# Tuning a nanobody against a TRASH domain protein

The chemical problem at this site is that greasy and charged groups sit side by side. Loops and helices present methionine, valine and tyrosine among an aspartate and several lysines, so a binder has to cover nonpolar surface without leaving polar groups stripped of water and unpaired. The target is a TRASH transcription regulator C-terminal prokaryotic domain-containing protein from Acidobacteriota, possibly just one domain of it.

Target sequence: MLPMLLTLAAVVAPAPAAKPATNTKCPVMGDKIDAKKSPKVVVRGQEYYICCNSCKAKLEKDPDKYLNKDGSPKNAK

Starting nanobody (VHH, 115 residues): QLQLVESGGGLVQAGGSMRLSCAASRNIDDYYMGWHRQAPGKQRELVAKIWDDLTRYADSVKGRFTISRDNTKNTVYLQMNSLKVEDTAVYYCAADSLLTDDEYWGQGTQVTVSS

Here is the predicted structure of the unmutated complex.
């Protein structure tokens, strides 16, 4: 089983953890974020605080509408 | 410079309805649009906010107030139903730019609800 153990070790490297959320406003609605209560979503390896499930869905479905190419929210100033 | 002009305020009996309008001097597609109010002796508070097809309301007005927009007229509305005396305030239209730090406010319109 040595070749099998080598292939198993090569198959399951943990995915890099998503980068922690740093946004202070919801990328969709622009509402202030309460980091203690706000839910999070992961988009392309980056966590974002969001204000509701509708905002989560919009960000997941069309991230380029709300995010710059570098992952920063367009509504961040 | 974006200019905002509110209209539609006045005196109304409790339980009644009123519609506020906010006319913008130019295109509002890139702005979060909203209504705020300030009662005497109180801090200004968000009443309702609209972006795209999403809306948000203060808990005190949910189910009674409806924000809407007509982008062809650059106008935002606040329909206020089942009005209460505690809704008495100056109501302000606000525009908050999606892309910049720019924020614009109207002059306000008085809403007075009598019992």
């Amino acid at each position: 089983m040595l070749p099998m153990l080598l292939t198993l070790a090569a198959v399951v490297a943990p995915a890099p953890a998503a980068k922690p959320a740093t946004n202070t406003k919801c990328p969709v609605m622009g509402d202030k974020i309460d980091a203690k209560k706000s839910p999070k979503v992961v988009v392309r390896g980056q966590e974002y605080y969001i204000c509701c499930n509708s905002c989560k869905a919009k960000l997941e479905k069309d991230p380029d509408k709300y995010l710059n190419k570098d992952g920063s929210p367009k509504n961040a100033k | 410079q974006l200019q905002l002009v509110e209209s539609g305020g006045g005196l109304v009996q409790a339980g009644g309805s009123m519609r506020l309008s906010c006319a913008a001097s130019r295109n509002i597609d890139d702005y979060y649009m909203g209504w705020h109010r300030q009662a005497p002796g109180k801090q200004r508070e968000l009443v309702a906010k609209i972006w795209d097809d999403l809306t948000r309301y203060a808990d005190s007005v949910k189910g009674r107030f409806t924000i809407s927009r007509d982008n062809t007229k650059n106008t935002v509305y606040l329909q206020m139903n089942s009005l209460k005396v505690e809704d008495t305030a100056v109501y302000y239209c606000a525009a908050d730019s999606l892309l910049t730090d720019d924020e614009y406010w109207g002059q306000g319109t008085q809403v007075t609800v009598s019992s």

All structures and binding outcomes here are computed predictions, and none is measured. Numbering runs sequentially along each chain, without an antibody scheme. Each trial mutates the best nanobody so far, called the reference, and is compared with it.

## Trial 1: T100G

Looking at T100G, the predicted binding verdict is favorable. In CDR3, the backbone of Thr100 hydrogen bonds to target Lys77, whereas glycine makes no lasting contact. Binder Ser97 also releases Lys77. In CDR2, Trp51 gains a hydrogen bond to target Tyr66, Leu54 reaches target Ser54, and Asp52 trades target Lys65 for Lys58. A more flexible CDR3 may let CDR2 settle better. T100G is carried forward.

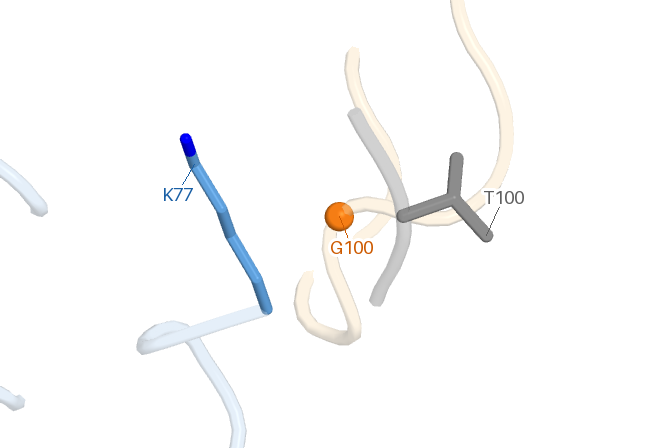
T100G beside target Lys77, with the old side chain gray, the new residue orange and the target blue. The close-ups each come from a single predicted structure, whose polar contacts are dashed; some don't hold up in repeat predictions, and the text doesn't count them.

## Trial 2: W51F, L54G and L98A

Now, when it comes to W51F, L54G and L98A, modelled binding gets far worse. In the reference, Trp51 and Leu54 both rest against target Met29, while Leu98 only grazes the target. The variant cannot be placed reliably. Shrinking all three probably removes too much nonpolar surface, though their shares cannot be separated. The reference stays.

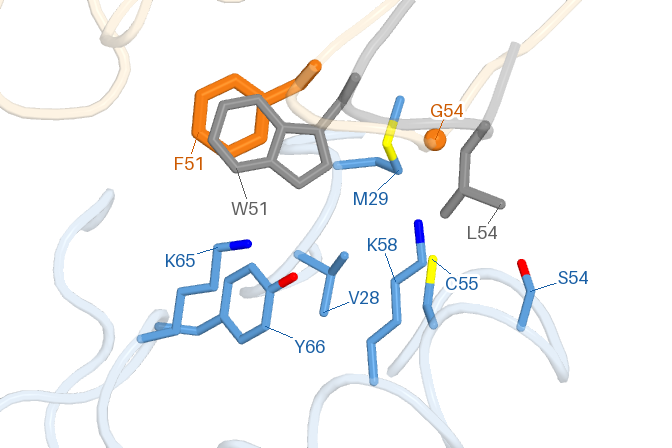
W51F and L54G among target residues including Met29, Lys58 and Tyr66.

## Trial 3: K49Y

The K49Y variant is expected to lose affinity for the target. Lys49 in CDR2 lies against target Met29, hydrogen bonds to its backbone and forms a salt bridge with target Asp31. Tyrosine preserves both Met29 interactions but offers Asp31 only a neutral hydrogen bond. That suggests the positive charge itself matters, and lysine is retained.

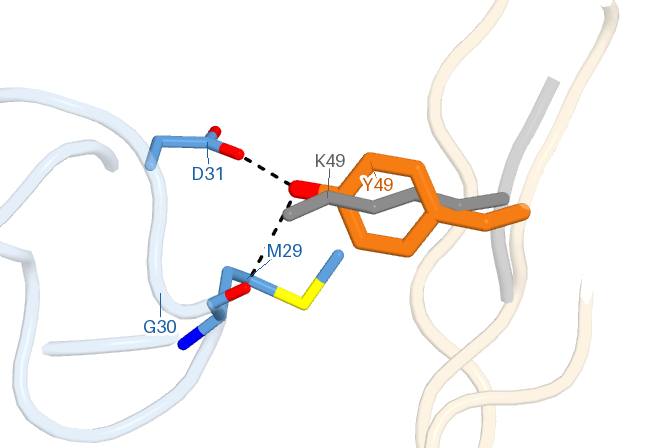
K49Y beside target Met29, Gly30 and Asp31.

## Trial 4: D52N, L98F and L99Y

The combination of D52N, L98F and L99Y is predicted to be favorable for binding. Where Leu98 skims the surface, Phe98 sits against target Tyr66, Lys74 and Asn75. Tyr99 meets target Lys74 much as leucine does. Asn52 gives up the salt bridge to target Lys58, and binder Trp51 loses its Tyr66 hydrogen bond while gaining contact with target Val28. The broad ring at 98 is a plausible source of the gain, but it is not tested alone. All three mutations enter the reference.

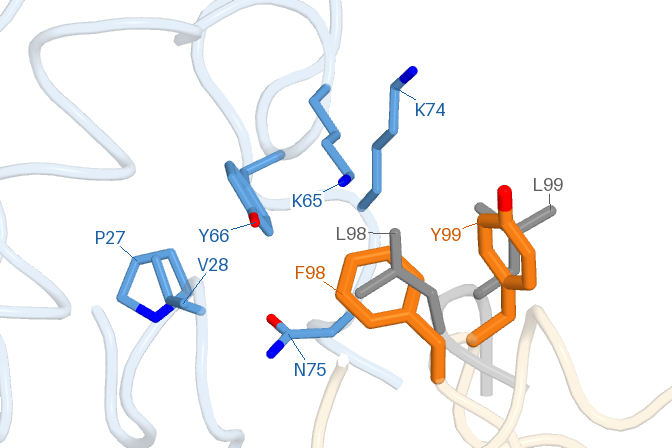
L98F and L99Y near target Tyr66, Lys74 and Asn75.

## Trial 5: R56K, Y99L and D101G

Per the model, binding after R56K, Y99L and D101G moves upward relative to the reference. Lys56 in CDR2 keeps arginine's salt bridge to target Asp31 and its contact with Met29, and now lies along Asp31 instead of touching target Cys52. Leu99 still meets target Lys74, and Gly101 drops only a faint contact with target Lys77. These small shifts do not clearly explain the gain. The whole set is carried forward.

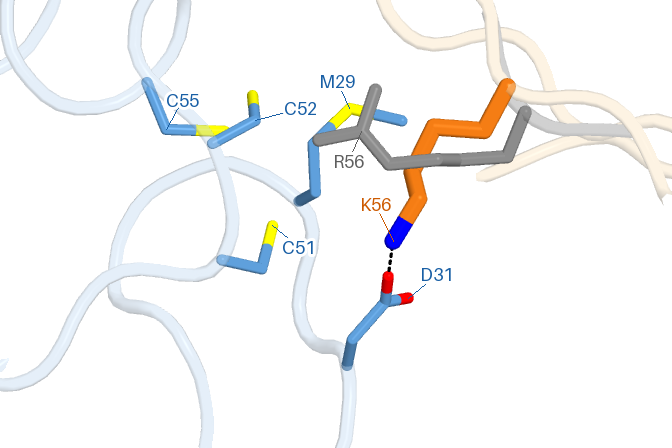
R56K with target Met29, Asp31 and nearby cysteines.

## Trial 6: Y32L, N52I and L54D

For Y32L, N52I and L54D, the computed binding verdict is strongly unfavorable. No dependable complex emerges, so the explanation rests on the old contacts. Tyr32 in CDR1 covers target Val28 through Gly30 and hydrogen bonds to that loop's backbone and to target Asn75. A leucine side chain cannot make those bonds, and Asp54 would put a charge beside the nonpolar target Met29. Either could hurt, while Asn52 has little contact to lose. None is kept.

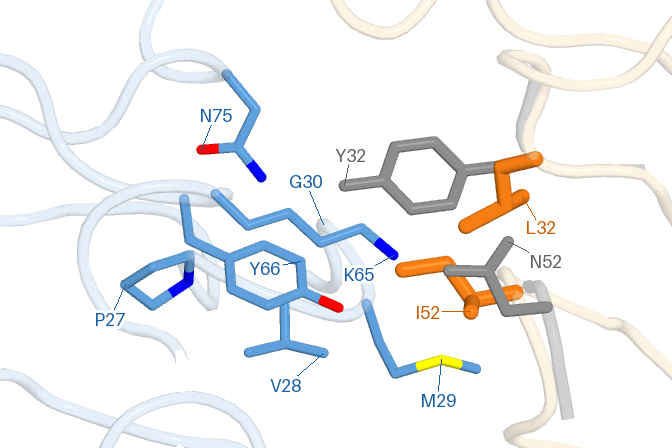
Y32L and N52I laid onto the earlier design's pose, near target Val28, Met29, Tyr66 and Asn75.

## Trial 7: L99W

When it comes to L99W, predicted binding gets worse. Both leucine and tryptophan at this CDR3 position lean on target Lys74, so the contacts do not account for the difference. The larger ring finds no additional partner, and Leu99 stays.

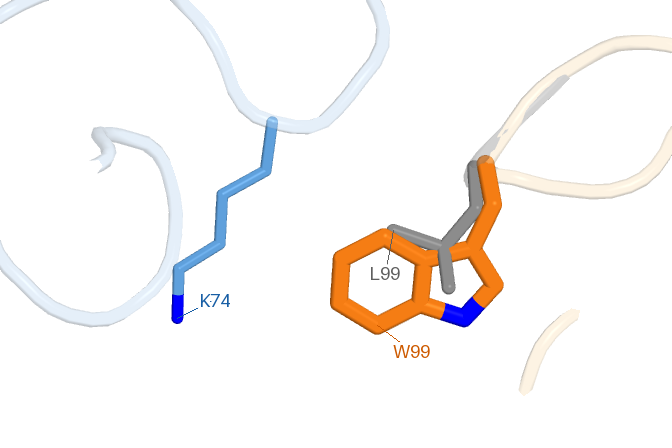
L99W beside target Lys74.

## Trial 8: Y32W, W51Q and L54Y

The variant with Y32W, W51Q and L54Y is expected to lose a great deal of affinity. All three original side chains touch target Met29, and without them the model finds no convincing arrangement. Position 32 loses its hydroxyl, 51 loses its aromatic ring and 54 grows bulkier. New rings at two positions apparently cannot make up for disturbing this cluster. The reference is unchanged.

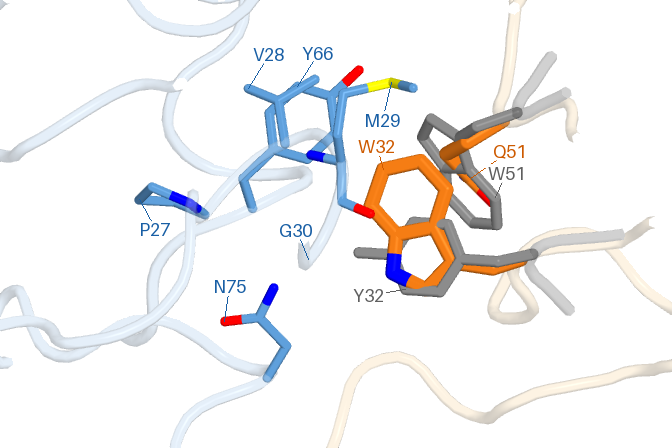
Y32W and W51Q around target Val28, Met29, Tyr66 and Asn75.

## Trial 9: N52D

N52D is favorable for modelled binding. Asn52 in CDR2 only brushes target Lys65 and Tyr66, whereas aspartate restores the salt bridge to target Lys58. Binder Trp51 regains its hydrogen bond to target Tyr66, and Leu54 again touches target Ser54. Asparagine and aspartate are nearly the same size, so charge is the likely cause. This also suggests that trial 4 improves despite D52N. Asp52 joins the reference.

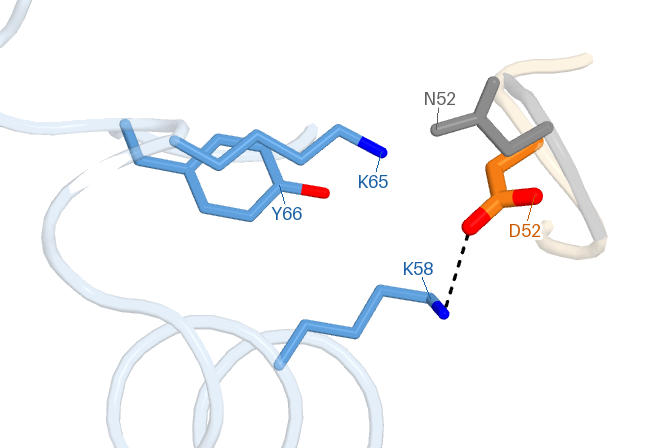
N52D with target Lys58, Lys65 and Tyr66.

## Trial 10: K49V

Per the model, binding after K49V moves sharply downward. The short valine hardly reaches target Met29 and loses both the backbone hydrogen bond and the salt bridge to target Asp31. Binder Tyr32 also loses its packing against target Val28. Tyrosine at 49 keeps the Met29 interactions and costs less in an earlier background, so reach and hydrogen bonding probably count alongside charge. Lys49 stays.

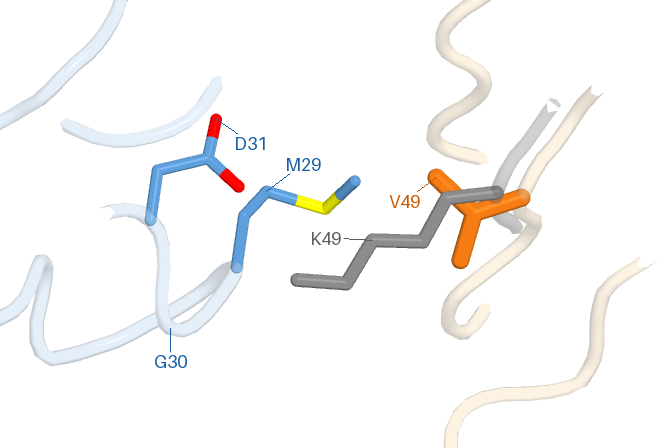
K49V beside target Met29, Gly30 and Asp31.

## Trial 11: L54S

Looking at L54S, the predicted binding verdict is strongly unfavorable. Leu54 in CDR2 fits against target Met29, Ser54 and Lys58, and serine makes only glancing contact with the same three. Leucine probably fills the space between the target's loop and helix, which a small polar group cannot do. This fits the earlier losses in sets containing L54G or L54D. Leucine is retained.

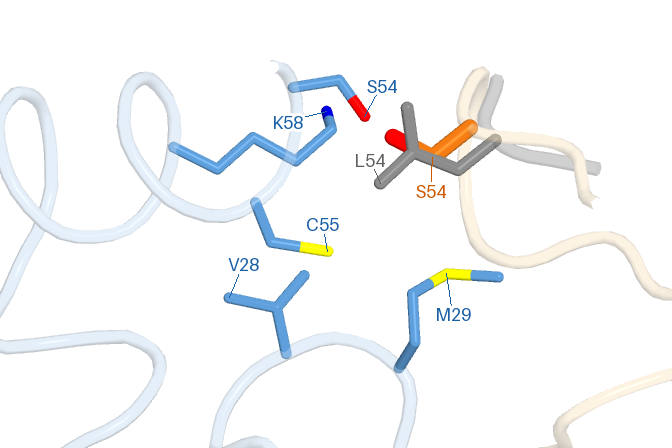
Binder mutation L54S facing target Met29, Ser54, Cys55 and Lys58.

## Trial 12: Y32S

With Y32S, computed binding to the target gets far worse. Tyr32 spreads its ring over target Val28, Met29 and Gly30 while hydrogen bonding to the Val28 backbone and Asn75. The serine variant has no trustworthy bound structure. Serine also carries a hydroxyl, so the inference is that this position needs the ring, both as a surface and to hold the hydroxyl far enough out. Tyr32 stays.

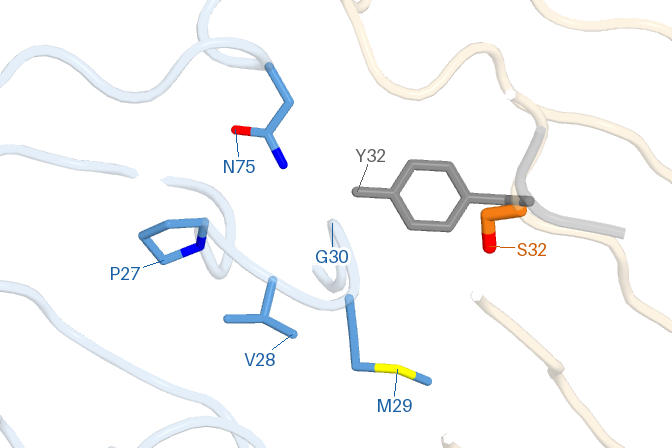
Y32S beside target Pro27 through Gly30 and Asn75.

## Trial 13: Y32R, F98L and L99N

The variant carrying Y32R, F98L and L99N is predicted to lose much of its affinity. Arg32 keeps the hydrogen bond to the target Val28 backbone, but loses the packing on that residue and the bond to target Asn75. Leu98 touches target Lys65 and Tyr66, leaving Lys74 and Asn75, and Asn99 scarcely meets Lys74. The combined retreat from Lys74 and Asn75 may explain the drop. The reference stands.

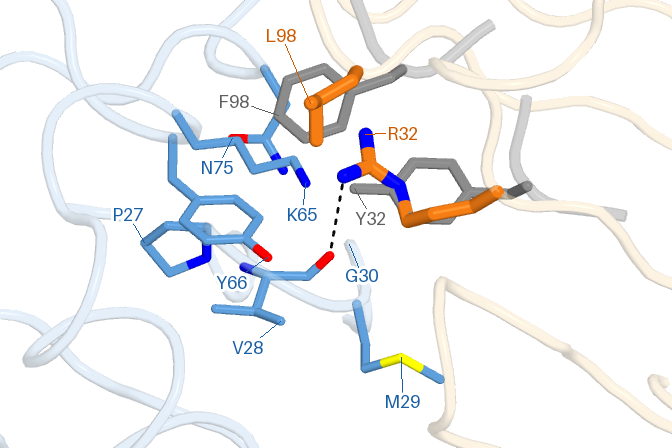
Y32R and F98L near target Val28, Lys65, Tyr66 and Asn75.

## Trial 14: L99I

L99I is about neutral for predicted binding. Isoleucine rests on target Lys74 just as leucine does, as one might expect from nonpolar side chains of equal size. Binder Leu54 adds a contact with target Cys55, without evident benefit. The reference keeps Leu99.

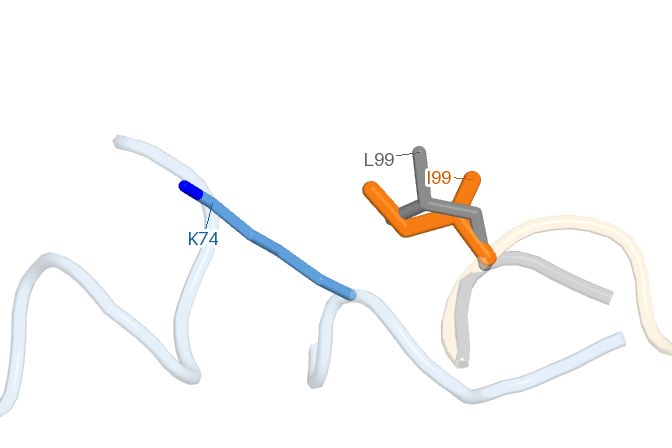
L99I beside target Lys74.

## Trial 15: K56R, L99I and G100Y

Per the model, binding after K56R, L99I and G100Y moves downward. Arg56 retains the salt bridge to target Asp31 but no longer lies along that residue. Ile99 now only grazes target Lys74, and Tyr100 finds no stable partner. Because L99I alone is neutral, suspicion falls on the other two mutations or on the combination. None is carried forward.

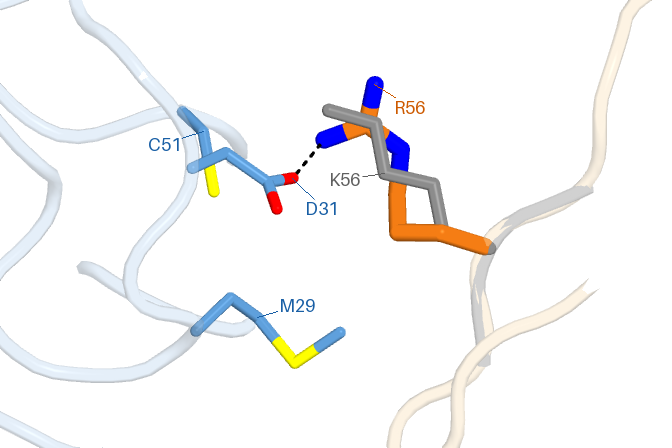
K56R with target Met29, Asp31 and Cys51.

## Trial 16: Y32G, D53Y and L99F

For Y32G, D53Y and L99F, the modelled binding verdict is strongly unfavorable. The variant's position on the target is unresolved. Glycine removes the Tyr32 ring, and D53Y removes a CDR2 carboxylate that pairs with target Lys58. Given Y32S, losing the ring could be enough, so this says little about positions 53 and 99. The reference is kept.

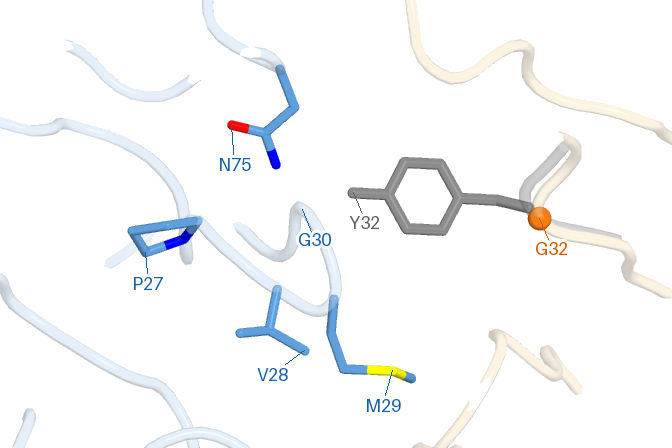
Y32G laid onto the earlier design's pose, beside target Pro27 through Gly30 and Asn75.

## Trial 17: W51L

When it comes to W51L, predicted binding gets worse. Trp51 spans target Val28, Met29 and Tyr66 and hydrogen bonds to Tyr66, while leucine only skims all three. Binder Asp52 also loses its salt bridge to target Lys58, and Leu54 leaves target Ser54. The indole therefore seems to help position its CDR2 neighbors. Trp51 stays.

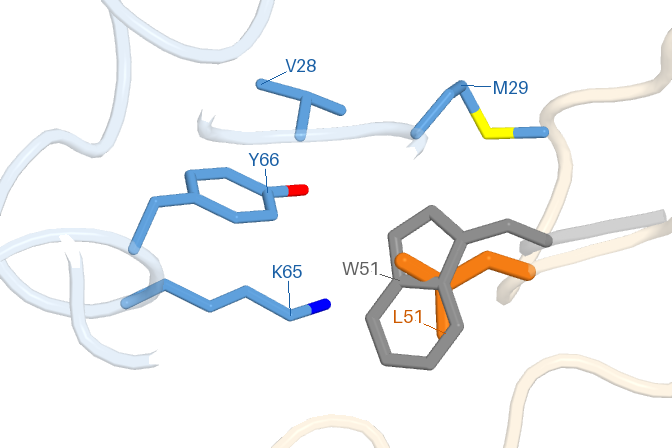
W51L beside target Val28, Met29, Lys65 and Tyr66.

## The final design

The best design overall is the reference from trial 9: QLQLVESGGGLVQAGGSMRLSCAASRNIDDYYMGWHRQAPGKQRELVAKIWDDLTKYADSVKGRFTISRDNTKNTVYLQMNSLKVEDTAVYYCAADSFLGGDEYWGQGTQVTVSS

It differs from the start by R56K, L98F, T100G and D101G. It is predicted to bind far better than the start, with a confidently modelled interface.

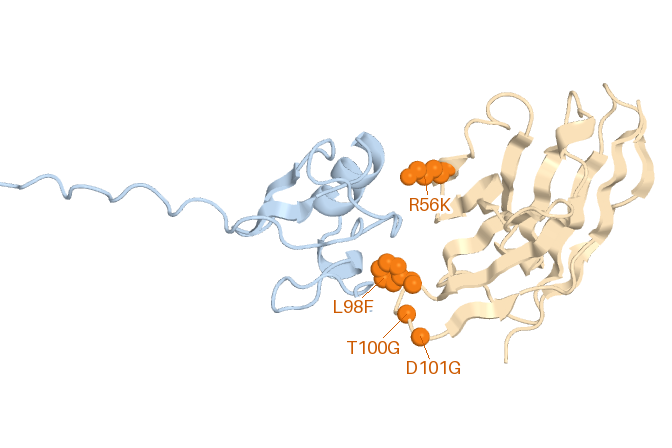
The whole final complex, with the target pale blue, the binder pale orange and side chains that differ from the start as orange spheres.

## What this target wants from a binder

The predictions favor a close fit around target Met29, supplied by tyrosine at binder position 32, tryptophan at 51 and leucine at 54. The two aromatics also hydrogen bond to the target, and a smaller side chain at any of the three lowers predicted binding.

Around that core, the predictions favor complementary charges: binder Lys49 and Lys56 toward target Asp31, and binder Asp52 and Asp53 toward target Lys58. Single mutations support the charges at 49 and 52, while those at 53 and 56 rest mainly on modelled contacts.

In CDR3, the favored pattern is phenylalanine at 98, leucine or isoleucine at 99, and glycine at 100 and 101, although Phe98 and Gly101 are never tested alone. The changes to avoid, by these predictions, are trimming the core, neutralizing Lys49 or Asp52, and adding CDR3 bulk that reaches nothing new, such as tryptophan at 99.